Designing an antibody Fv against a cupin domain

A phenylalanine on a loop near the target's C-terminus lies among hydrophobic side chains from both halves of the starting antibody Fv. The target is a cupin type-2 domain-containing protein from Pseudomonadota, possibly one domain of it. All complexes here are modeled, so structures and binding outcomes alike are predictions rather than measurements.

Target: MKLAAGGKIPPHTHPDERVTTVLSGTLFVGFGATFDETGMVSIPTGAVYVAPAQTPHYVWAKDGAVSYQEMGIGPTGTSFIPAKSPP

Starting binder: VH: EVQLVESGGGLVKPGGSLKLSCAASGFTITEHDMSWVRQTPEKRLEWVAMILKKTGKKYYPDSVKGRFTISRDNAKNTLYLQMSSLRSEDTAMYYCARVTDFGTFDYWGQGTLVTVSA VL: DIQMTQSPASQSASLGESVTITCLASQTIIELVAWYQQKPGKSPQLLIYAADRLADGVPSRFSGSGSGTKFSFKISSLQAEDFVSYYCQQNLNLPLTFGGGTKLEIK

Modelled complex:
Amino acid sequence: MKLAAGGKIPPHTHPDERVTTVLSGTLFVGFGATFDETGMVSIPTGAVYVAPAQTPHYVWAKDGAVSYQEMGIGPTGTSFIPAKSPP
Amino acid sequence: EVQLVESGGGLVKPGGSLKLSCAASGFTITEHDMSWVRQTPEKRLEWVAMILKKTGKKYYPDSVKGRFTISRDNAKNTLYLQMSSLRSEDTAMYYCARVTDFGTFDYWGQGTLVTVSA
Amino acid sequence: DIQMTQSPASQSASLGESVTITCLASQTIIELVAWYQQKPGKSPQLLIYAADRLADGVPSRFSGSGSGTKFSFKISSLQAEDFVSYYCQQNLNLPLTFGGGTKLEIK
């Protein structure tokens, strides 16, 4: 996965636990259902963070382009928050 | 009621400068990321600047980086775009837009026309 | 930069028909696509975000779908006011980029 400088993924969950390794750059990570650009944790090149299953989180290429690899056991998926409105 | 009203457009010669304003009402501009988007005479839409709500961090595409500066006056609830070293390809309708948490533009102003011509 | 290739550039249709507009992203954007309507002489208005979510106040005849690189926008039961222009936009990466637009014309 590659994010260009300023790229964001809004709050979302995965059905499985995801382990993310930063391959280049610095990835900023926050936990919660609302994107808060303050208080995010920086994950530098070579470091790893874990998003537990069903745990809201969001990511940001705040200081420049970042590439990272996500790994999980499955089943995989992405659900953005808030969830879809019911009919 | 959310409203965005742009002003400051006009005719300018290449190499010139112009400052656009966007008066916001119905919300506080520090509660949302804010952006400028332009539409060329060919009707193509191009994002040109963004300022983030909390940190005030600014982003630009390479086409305008170093020539355009987005800023805001929180007391006046007003967004600005300072444009310099203007080129003919900068001719466009310039829209002020509010940015959602999904990175989409949920409210737009009516636009202000900038024409760069010799 | 992520290119958004929107097709068709123009489309003719009759009242009550359905139409589908497509955007292809040059790389995966997950579901981070929006669709806008622009009436002549007016600014764009958000219709769809996150691929398939209707913005507030948007009639249910508008819908979106897709994930990854291929996205579709559909108008069911076309009304007279729907014969205007439509644009897609990706919002995964900066620069934010738009499709080239589709002008919908009445037959």
């Amino acid at each position: 996965m590659k994010l260009a400088a300023g790229g964001k993924i809004p709050p979302h969950t995965h059905p499985d636990e995801r382990v993310t390794t930063v391959l280049s750059g610095t990835l900023f990570v926050g936990f919660g259902a609302t994107f808060d650009e303050t208080g995010m944790v920086s994950i530098p090149t070579g470091a790893v963070y874990v998003a537990p299953a069903q745990t809201p989180h969001y990511v940001w290429a705040k200081d420049g382009a970042v590439s990272y690899q996500e790994m999980g056991i499955g089943p995989t998926g992405t659900s953005f928050i808030p969830a879809k409105s019911p009919p | 009621e959310v409203q965005l009203v742009e002003s400051g457009g006009g005719l300018v010669k290449p190499g010139g400068s112009l400052k656009l304003s966007c008066a916001a009402s119905g919300f506080t501009i520090t509660e949302h990321d804010m952006s400028w988007v332009r539409q060329t005479p060919e009707k193509r839409l191009e994002w040109v600047a963004m300022i983030l709500k909390k940190t005030g961090k600014k982003y630009y595409p390479d086409s305008v980086k170093g020539r355009f500066t987005i800023s805001r006056d929180n007391a006046k609830n007003t967004l600005y775009l300072q444009m310099s070293s203007l080129r003919s390809e900068d001719t466009a309708m310039y829209y002020c837009a509010r940015v959602t948490d999904f990175g989409t533009f949920d409210y737009w102003g009516q636009g202000t026309l900038v024409t760069v011509s010799a | 930069d992520i290119q958004m290739t929107q097709s068709p550039a123009s489309q003719s249709a009759s009242l009550g028909e359905s139409v589908t507009i497509t955007c292809l992203a040059s790389q995966t954007i997950i579901e981070l696509v929006a669709w806008y309507q622009q009436k002549p002489g007016k600014s764009p208005q958000l219709l769809i975000y996150a691929a398939d979510r209707l913005a507030d106040g948007v009639p249910s005849r508008f819908s979106g779908s897709g994930s990854g690189t291929k996205f579709s926008f559909k108008i069911s039961s076309l009304q007279a006011e729907d014969f205007v222009s439509y644009y897609c936009q990706q919002n995964l990466n900066l620069p934010l980029t738009f499709g080239g637009g589709t002008k919908l014309e009445i037959k």

Numbering is sequential along each chain. Binder residues carry VH or VL; unprefixed residues, such as that phenylalanine, F80, are the target's. Each trial mutates the incumbent, the best design so far.

Trial 1. Q: Does VH F102R + VL L94I affect binding? A: It seems to: predicted binding weakens sharply. In the incumbent, VH F102 rests against P10 and F80, and VL L94 against G6. The variant cannot be placed reliably. A charge may suit that nonpolar patch poorly, but neither mutation is isolated.

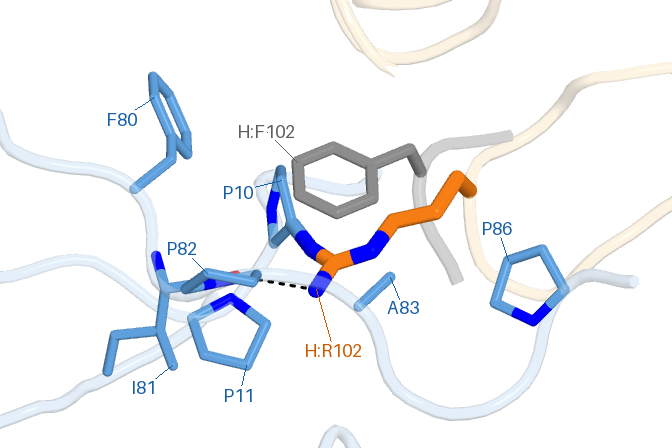
VH F102R near target P10 and F80, with the old side chain gray, the new one orange and target residues blue. The close-ups each come from a single predicted structure, whose polar contacts are dashed; only those that persist from model to model count as bonds in the text.

Trial 2. Q: Does VH D33F + VL L94P make the binder stick better? A: No, predicted binding is far worse. Phenylalanine cannot keep the salt bridge from VH D33 to K8, and proline may distort the VL loop beside G6. Without a dependable pose, either explanation is conjecture.

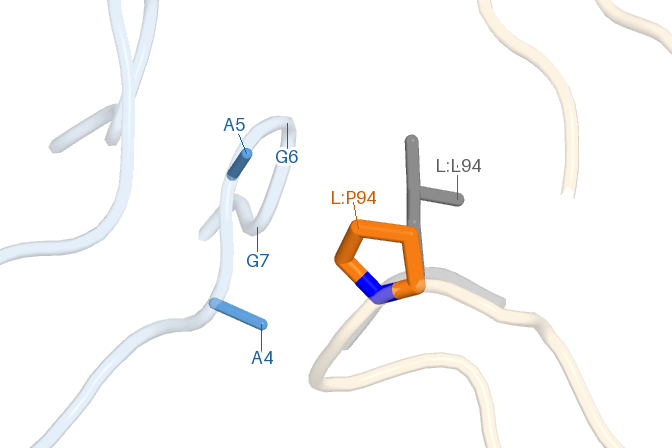
VL L94P, laid onto the earlier design's pose, near target A5, G6 and G7.

Trial 3. Q: Does VH Y59F + VL I30L bind better or worse than the incumbent? A: Worse; predicted binding drops. VH Y59 loses the hydroxyl that hydrogen-bonds to the K62 backbone, while VL I30, against M1, I9 and F80, changes its branching. Either could matter, and the new contacts are uncertain.

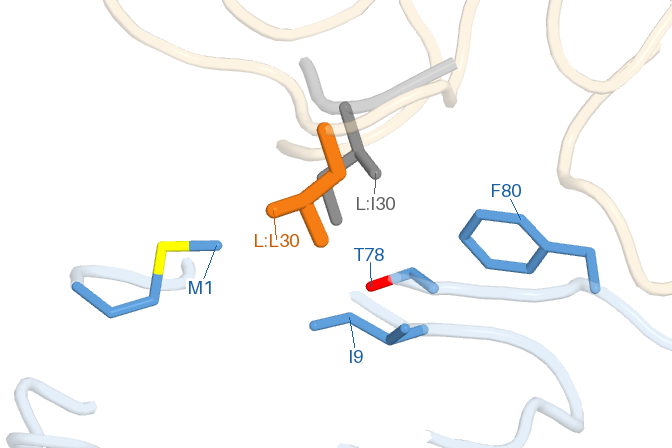
VL I30L near target M1, I9 and F80.

Trial 4. Q: Does VH G103Y + VL R53F affect binding? A: It seems to: predicted binding improves greatly, and this becomes the incumbent. Where glycine has no steady contact, VH Y103 lies against K8 and hydrogen-bonds to the G6 backbone. VL F53 trades arginine's K84 contact and hydrogen bonds to the F80 and P82 backbones for packing against F80 and P82. The VH D33 salt bridge disappears, but VH D101 engages K8 and F35, and VL Y49 bonds to the A83 backbone. The rings plausibly bury more surface, though their contributions cannot be separated.

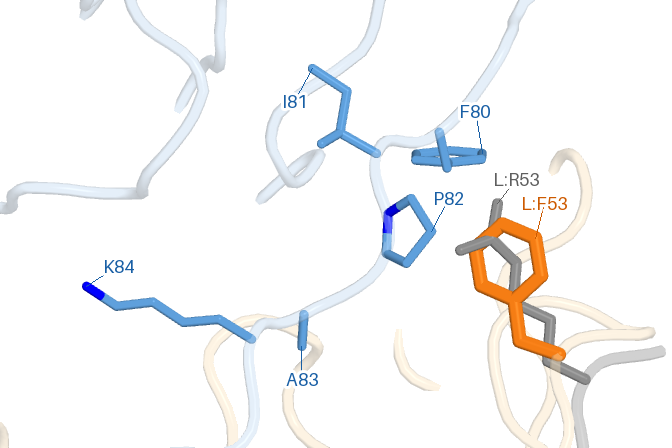
VL R53F near target F80, P82 and K84.

Trial 5. Q: Does VH L52F + VL L94Y make the binder stick better? A: No, predicted binding is much worse. VH F52 keeps W60 but exchanges E37 for G6 and K8, while VL Y94 covers G7 as well as G6. Although the VH D33 salt bridge returns, VH T55 loses a hydrogen bond and packing with E37, and VH Y59 stops packing against W60. The added bulk may displace useful neighbors.

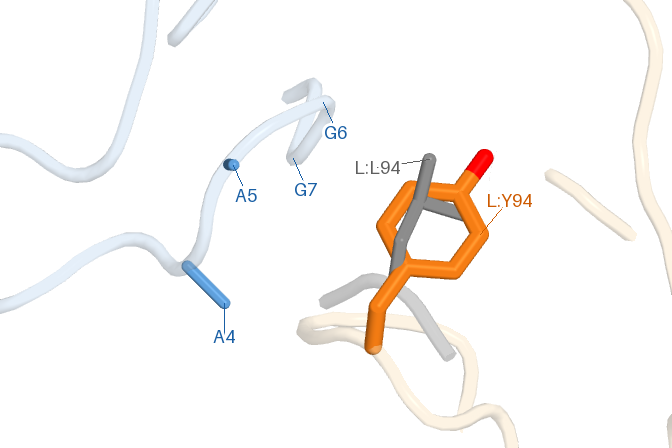
VL L94Y near target A4, G6 and G7.

Trial 6. Q: Does VH D101G + VL L94Y bind better or worse than the incumbent? A: Much worse, in the prediction. VH D101 makes a backbone hydrogen bond to K8 and meets F35, whereas glycine only grazes P10. VL Y94 stays on G6, but VH Y59 loses its W60 packing and K62 bond. Glycine may loosen the loop, though VL L94Y is also suspect after trial 5.

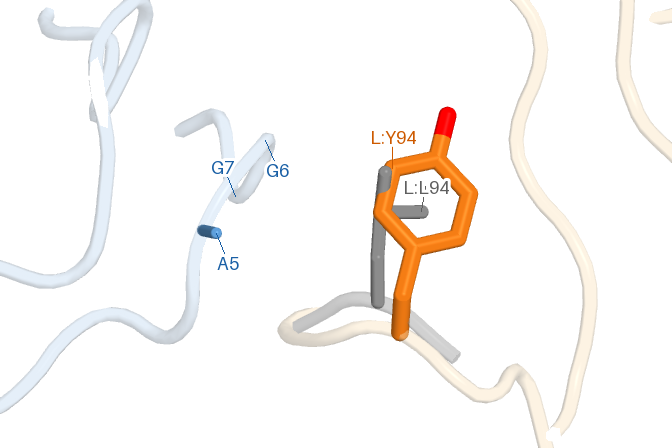
VL L94Y near target A5, G6 and G7.

Trial 7. Q: Does VH L52R + VH Y59R affect binding? A: It seems to: modeled binding weakens greatly. VH R52 retains W60 and gains a salt bridge with E37, but sits near the like charge of K8. VH R59 keeps the K62 backbone bond without tyrosine's G6 and W60 contacts, and VH K54 lets go of E37 and T38. Repulsion and lost packing probably outweigh the new ion pair.

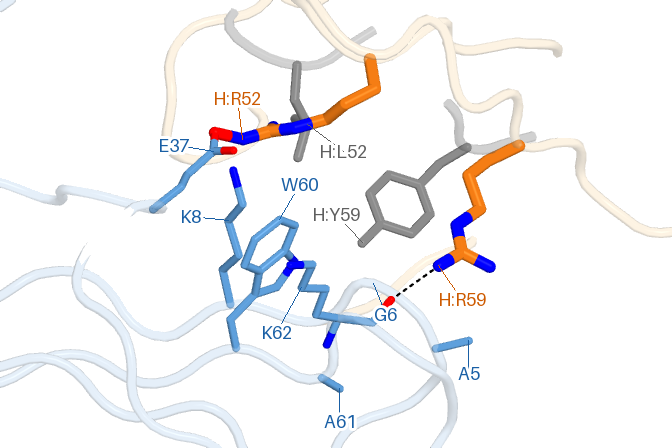
VH L52R + VH Y59R near target K8, E37, W60 and K62.

Trial 8. Q: Does VH K54D + VL L92W make the binder stick better? A: No, predicted binding is far worse. VH K54 pairs with D36 and touches E37, so reversing its charge likely brings repulsion. Tryptophan may also crowd the space VL L92 occupies against M1, L3 and I9. No trustworthy pose is available to check either idea.

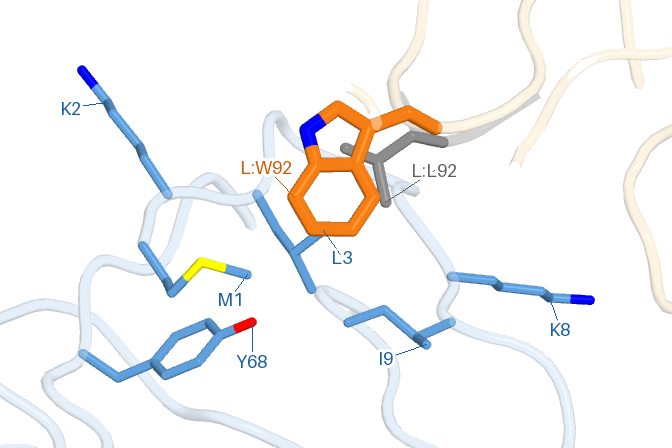
VL L92W near target M1, L3 and I9.

Trial 9. Q: Does VH D101L + VH Y103H bind better or worse than the incumbent? A: Worse; computed binding drops steeply. VH L101 still meets F35 and VH H103 still meets K8, but the hydrogen bonds from these positions, to K8 and G6 respectively, vanish. Packing alone appears insufficient here.

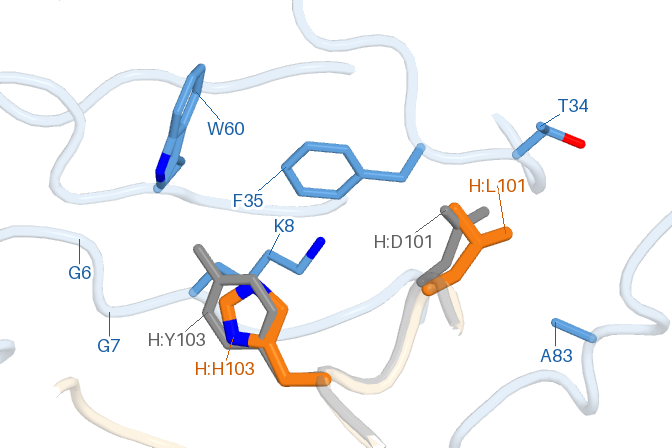
VH D101L + VH Y103H near target G6, K8 and F35.

Trial 10. Q: Does VH F102L + VL Y49R affect binding? A: It seems to: predicted binding weakens sharply. VH L102 keeps P10 but no longer reaches F80 or A83. In the framework, VL R49 only brushes P82 and A83, lacking tyrosine's bond to the A83 backbone. VL F53 also leaves F80, suggesting that these aromatics hold the target loop jointly.

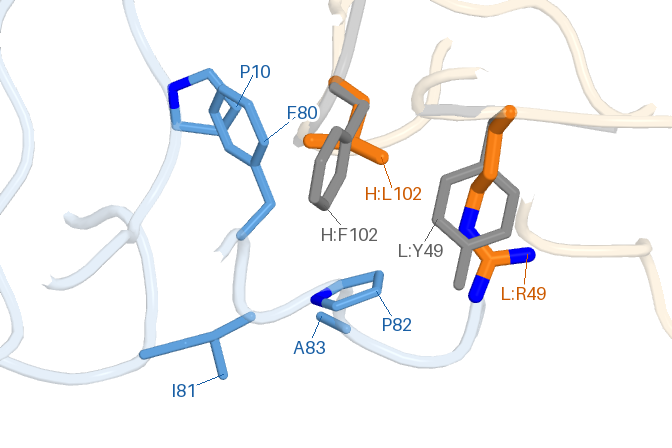
VH F102L + VL Y49R near target P10, F80 and A83.

Trial 11. Q: Does VH F102R + VL L32I make the binder stick better? A: No, modeled binding is much worse. VH R102 keeps P10 and A83 and bonds to the I81 backbone, but loses F80. VL I32 adds I9 to its P10 and F80 contacts, while VH L52, VH K54 and VH T55 lose interactions with E37. With trials 1 and 10, this suggests that the ring at VH 102 matters, although it never changes alone.

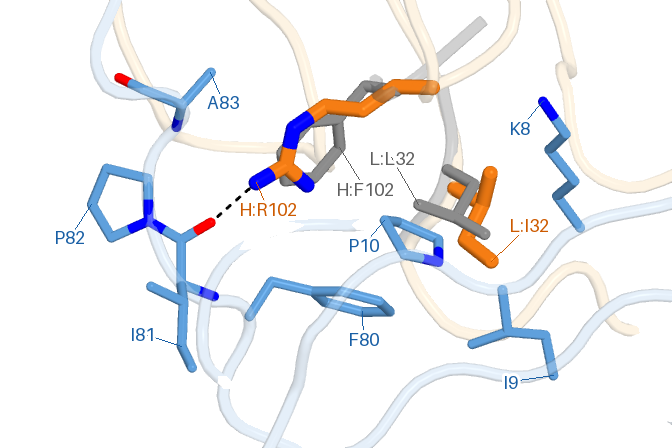
VH F102R + VL L32I near target I9, P10, F80 and I81.

Trial 12. Q: Does VH E31N + VL E31K bind better or worse than the incumbent? A: Better; predicted binding improves, and both mutations are kept. VL E31 only skims T78 and F80, whereas lysine settles against F80, perhaps through its longer hydrocarbon stem. VH 31 has no steady contact before or after, so contacts cannot explain any part it plays. VH Y59 loses its W60 packing.

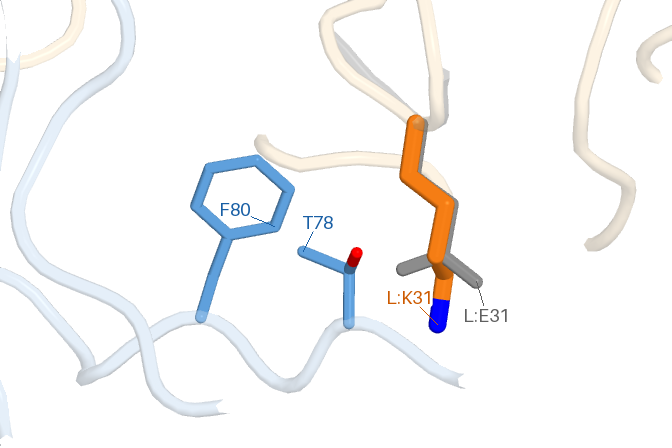
VL E31K near target T78 and F80.

Trial 13. Q: Does VH L52I + VH T55S affect binding? A: It seems to: predicted binding improves, giving a new incumbent. Both positions stop packing against E37, yet VH I52 keeps W60 and VH S55 keeps the E37 hydrogen bonds. VH Y59 regains its W60 packing, VH Y103 hydrogen-bonds to W60, and VH K57 forms a salt bridge with D63 as VH K54 loses its bridge with D36. Less crowding at E37 may let the loop settle around W60.

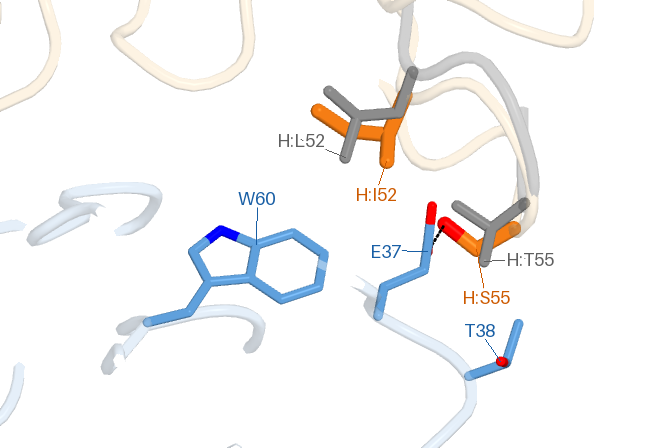
VH L52I + VH T55S near target E37, T38 and W60.

Trial 14. Q: Does VH I29F + VL L92A make the binder stick better? A: Yes, predicted binding improves, and the pair carries forward. VL A92 gives up leucine's packing against M1, L3 and I9 and its backbone bond with K8. VH 29 has no steady contact in either form, but nearby VH N31 now meets P86 and VH H32 bonds to the P87 backbone. VH F29 may reshape that loop, though the contacts do not settle why the trade pays.

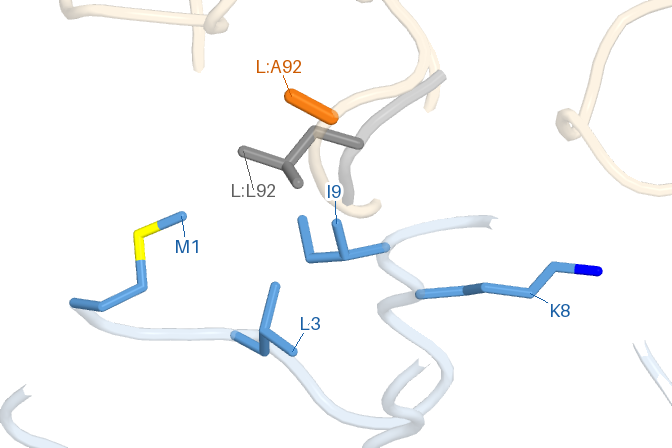
VL L92A near target M1, L3, K8 and I9.

Trial 15. Q: Does VH Y59N + VL N93L bind better or worse than the incumbent? A: Worse; predicted binding drops greatly. VH Y59 covers A5, G6 and W60 and bonds to the K62 backbone, while asparagine scarcely reaches A5 and G6. VL L93 lacks the amide that can bond to the K2 and A4 backbones, and makes only glancing contact. Both positions seem to lose an anchor.

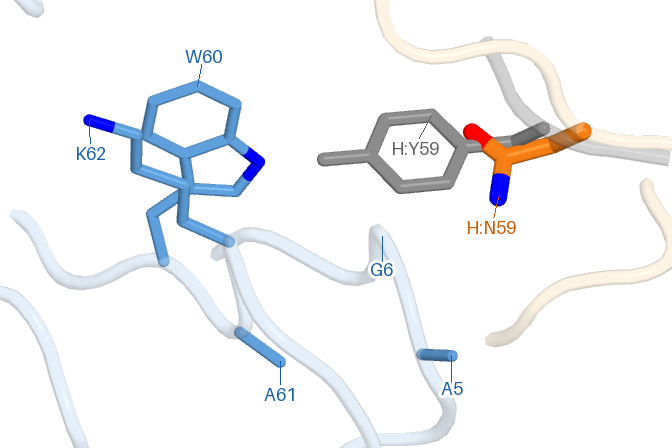
VH Y59N near target A5, G6, W60 and K62.

The best design comes from trial 14 and is predicted to bind far better than the start, with a confidently modeled interface. It carries VH I29F + E31N + L52I + T55S + G103Y and VL E31K + R53F + L92A.

Final binder: VH: EVQLVESGGGLVKPGGSLKLSCAASGFTFTNHDMSWVRQTPEKRLEWVAMIIKKSGKKYYPDSVKGRFTISRDNAKNTLYLQMSSLRSEDTAMYYCARVTDFYTFDYWGQGTLVTVSA VL: DIQMTQSPASQSASLGESVTITCLASQTIIKLVAWYQQKPGKSPQLLIYAADFLADGVPSRFSGSGSGTKFSFKISSLQAEDFVSYYCQQNANLPLTFGGGTKLEIK

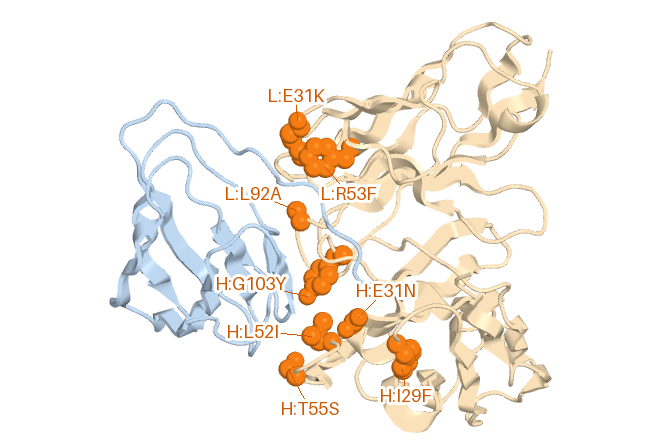
The final complex, with the target pale blue, the binder pale orange and side chains that differ from the start as orange spheres.

Since mutations come in pairs, preferences at single positions are inferences. Around P10 and the loop from F80 to A83, the predictions favor aromatics at VH 102, VL 49 and VL 53, supported by the aliphatic surfaces of VL I30, VL K31 and VL L32. From K2 to K8 and around W60 and K62, they favor residues that both pack and hydrogen-bond: VH Y59, VH D101, VH Y103 and VL N93. Near W60 and the acidic E37 and D63, they favor an aliphatic residue at VH 52, a small hydroxyl-bearing one at VH 55, and lysines at VH 54 and VH 57. Polar VH N31 and VH H32 hold the target's tail.

The predictions disfavor large rings at VH 52, VL 92 and VL 94, arginine at VH 52, an acid at VH 54, and replacements that strip away the interface aromatics or their hydrogen bonds to the target backbone.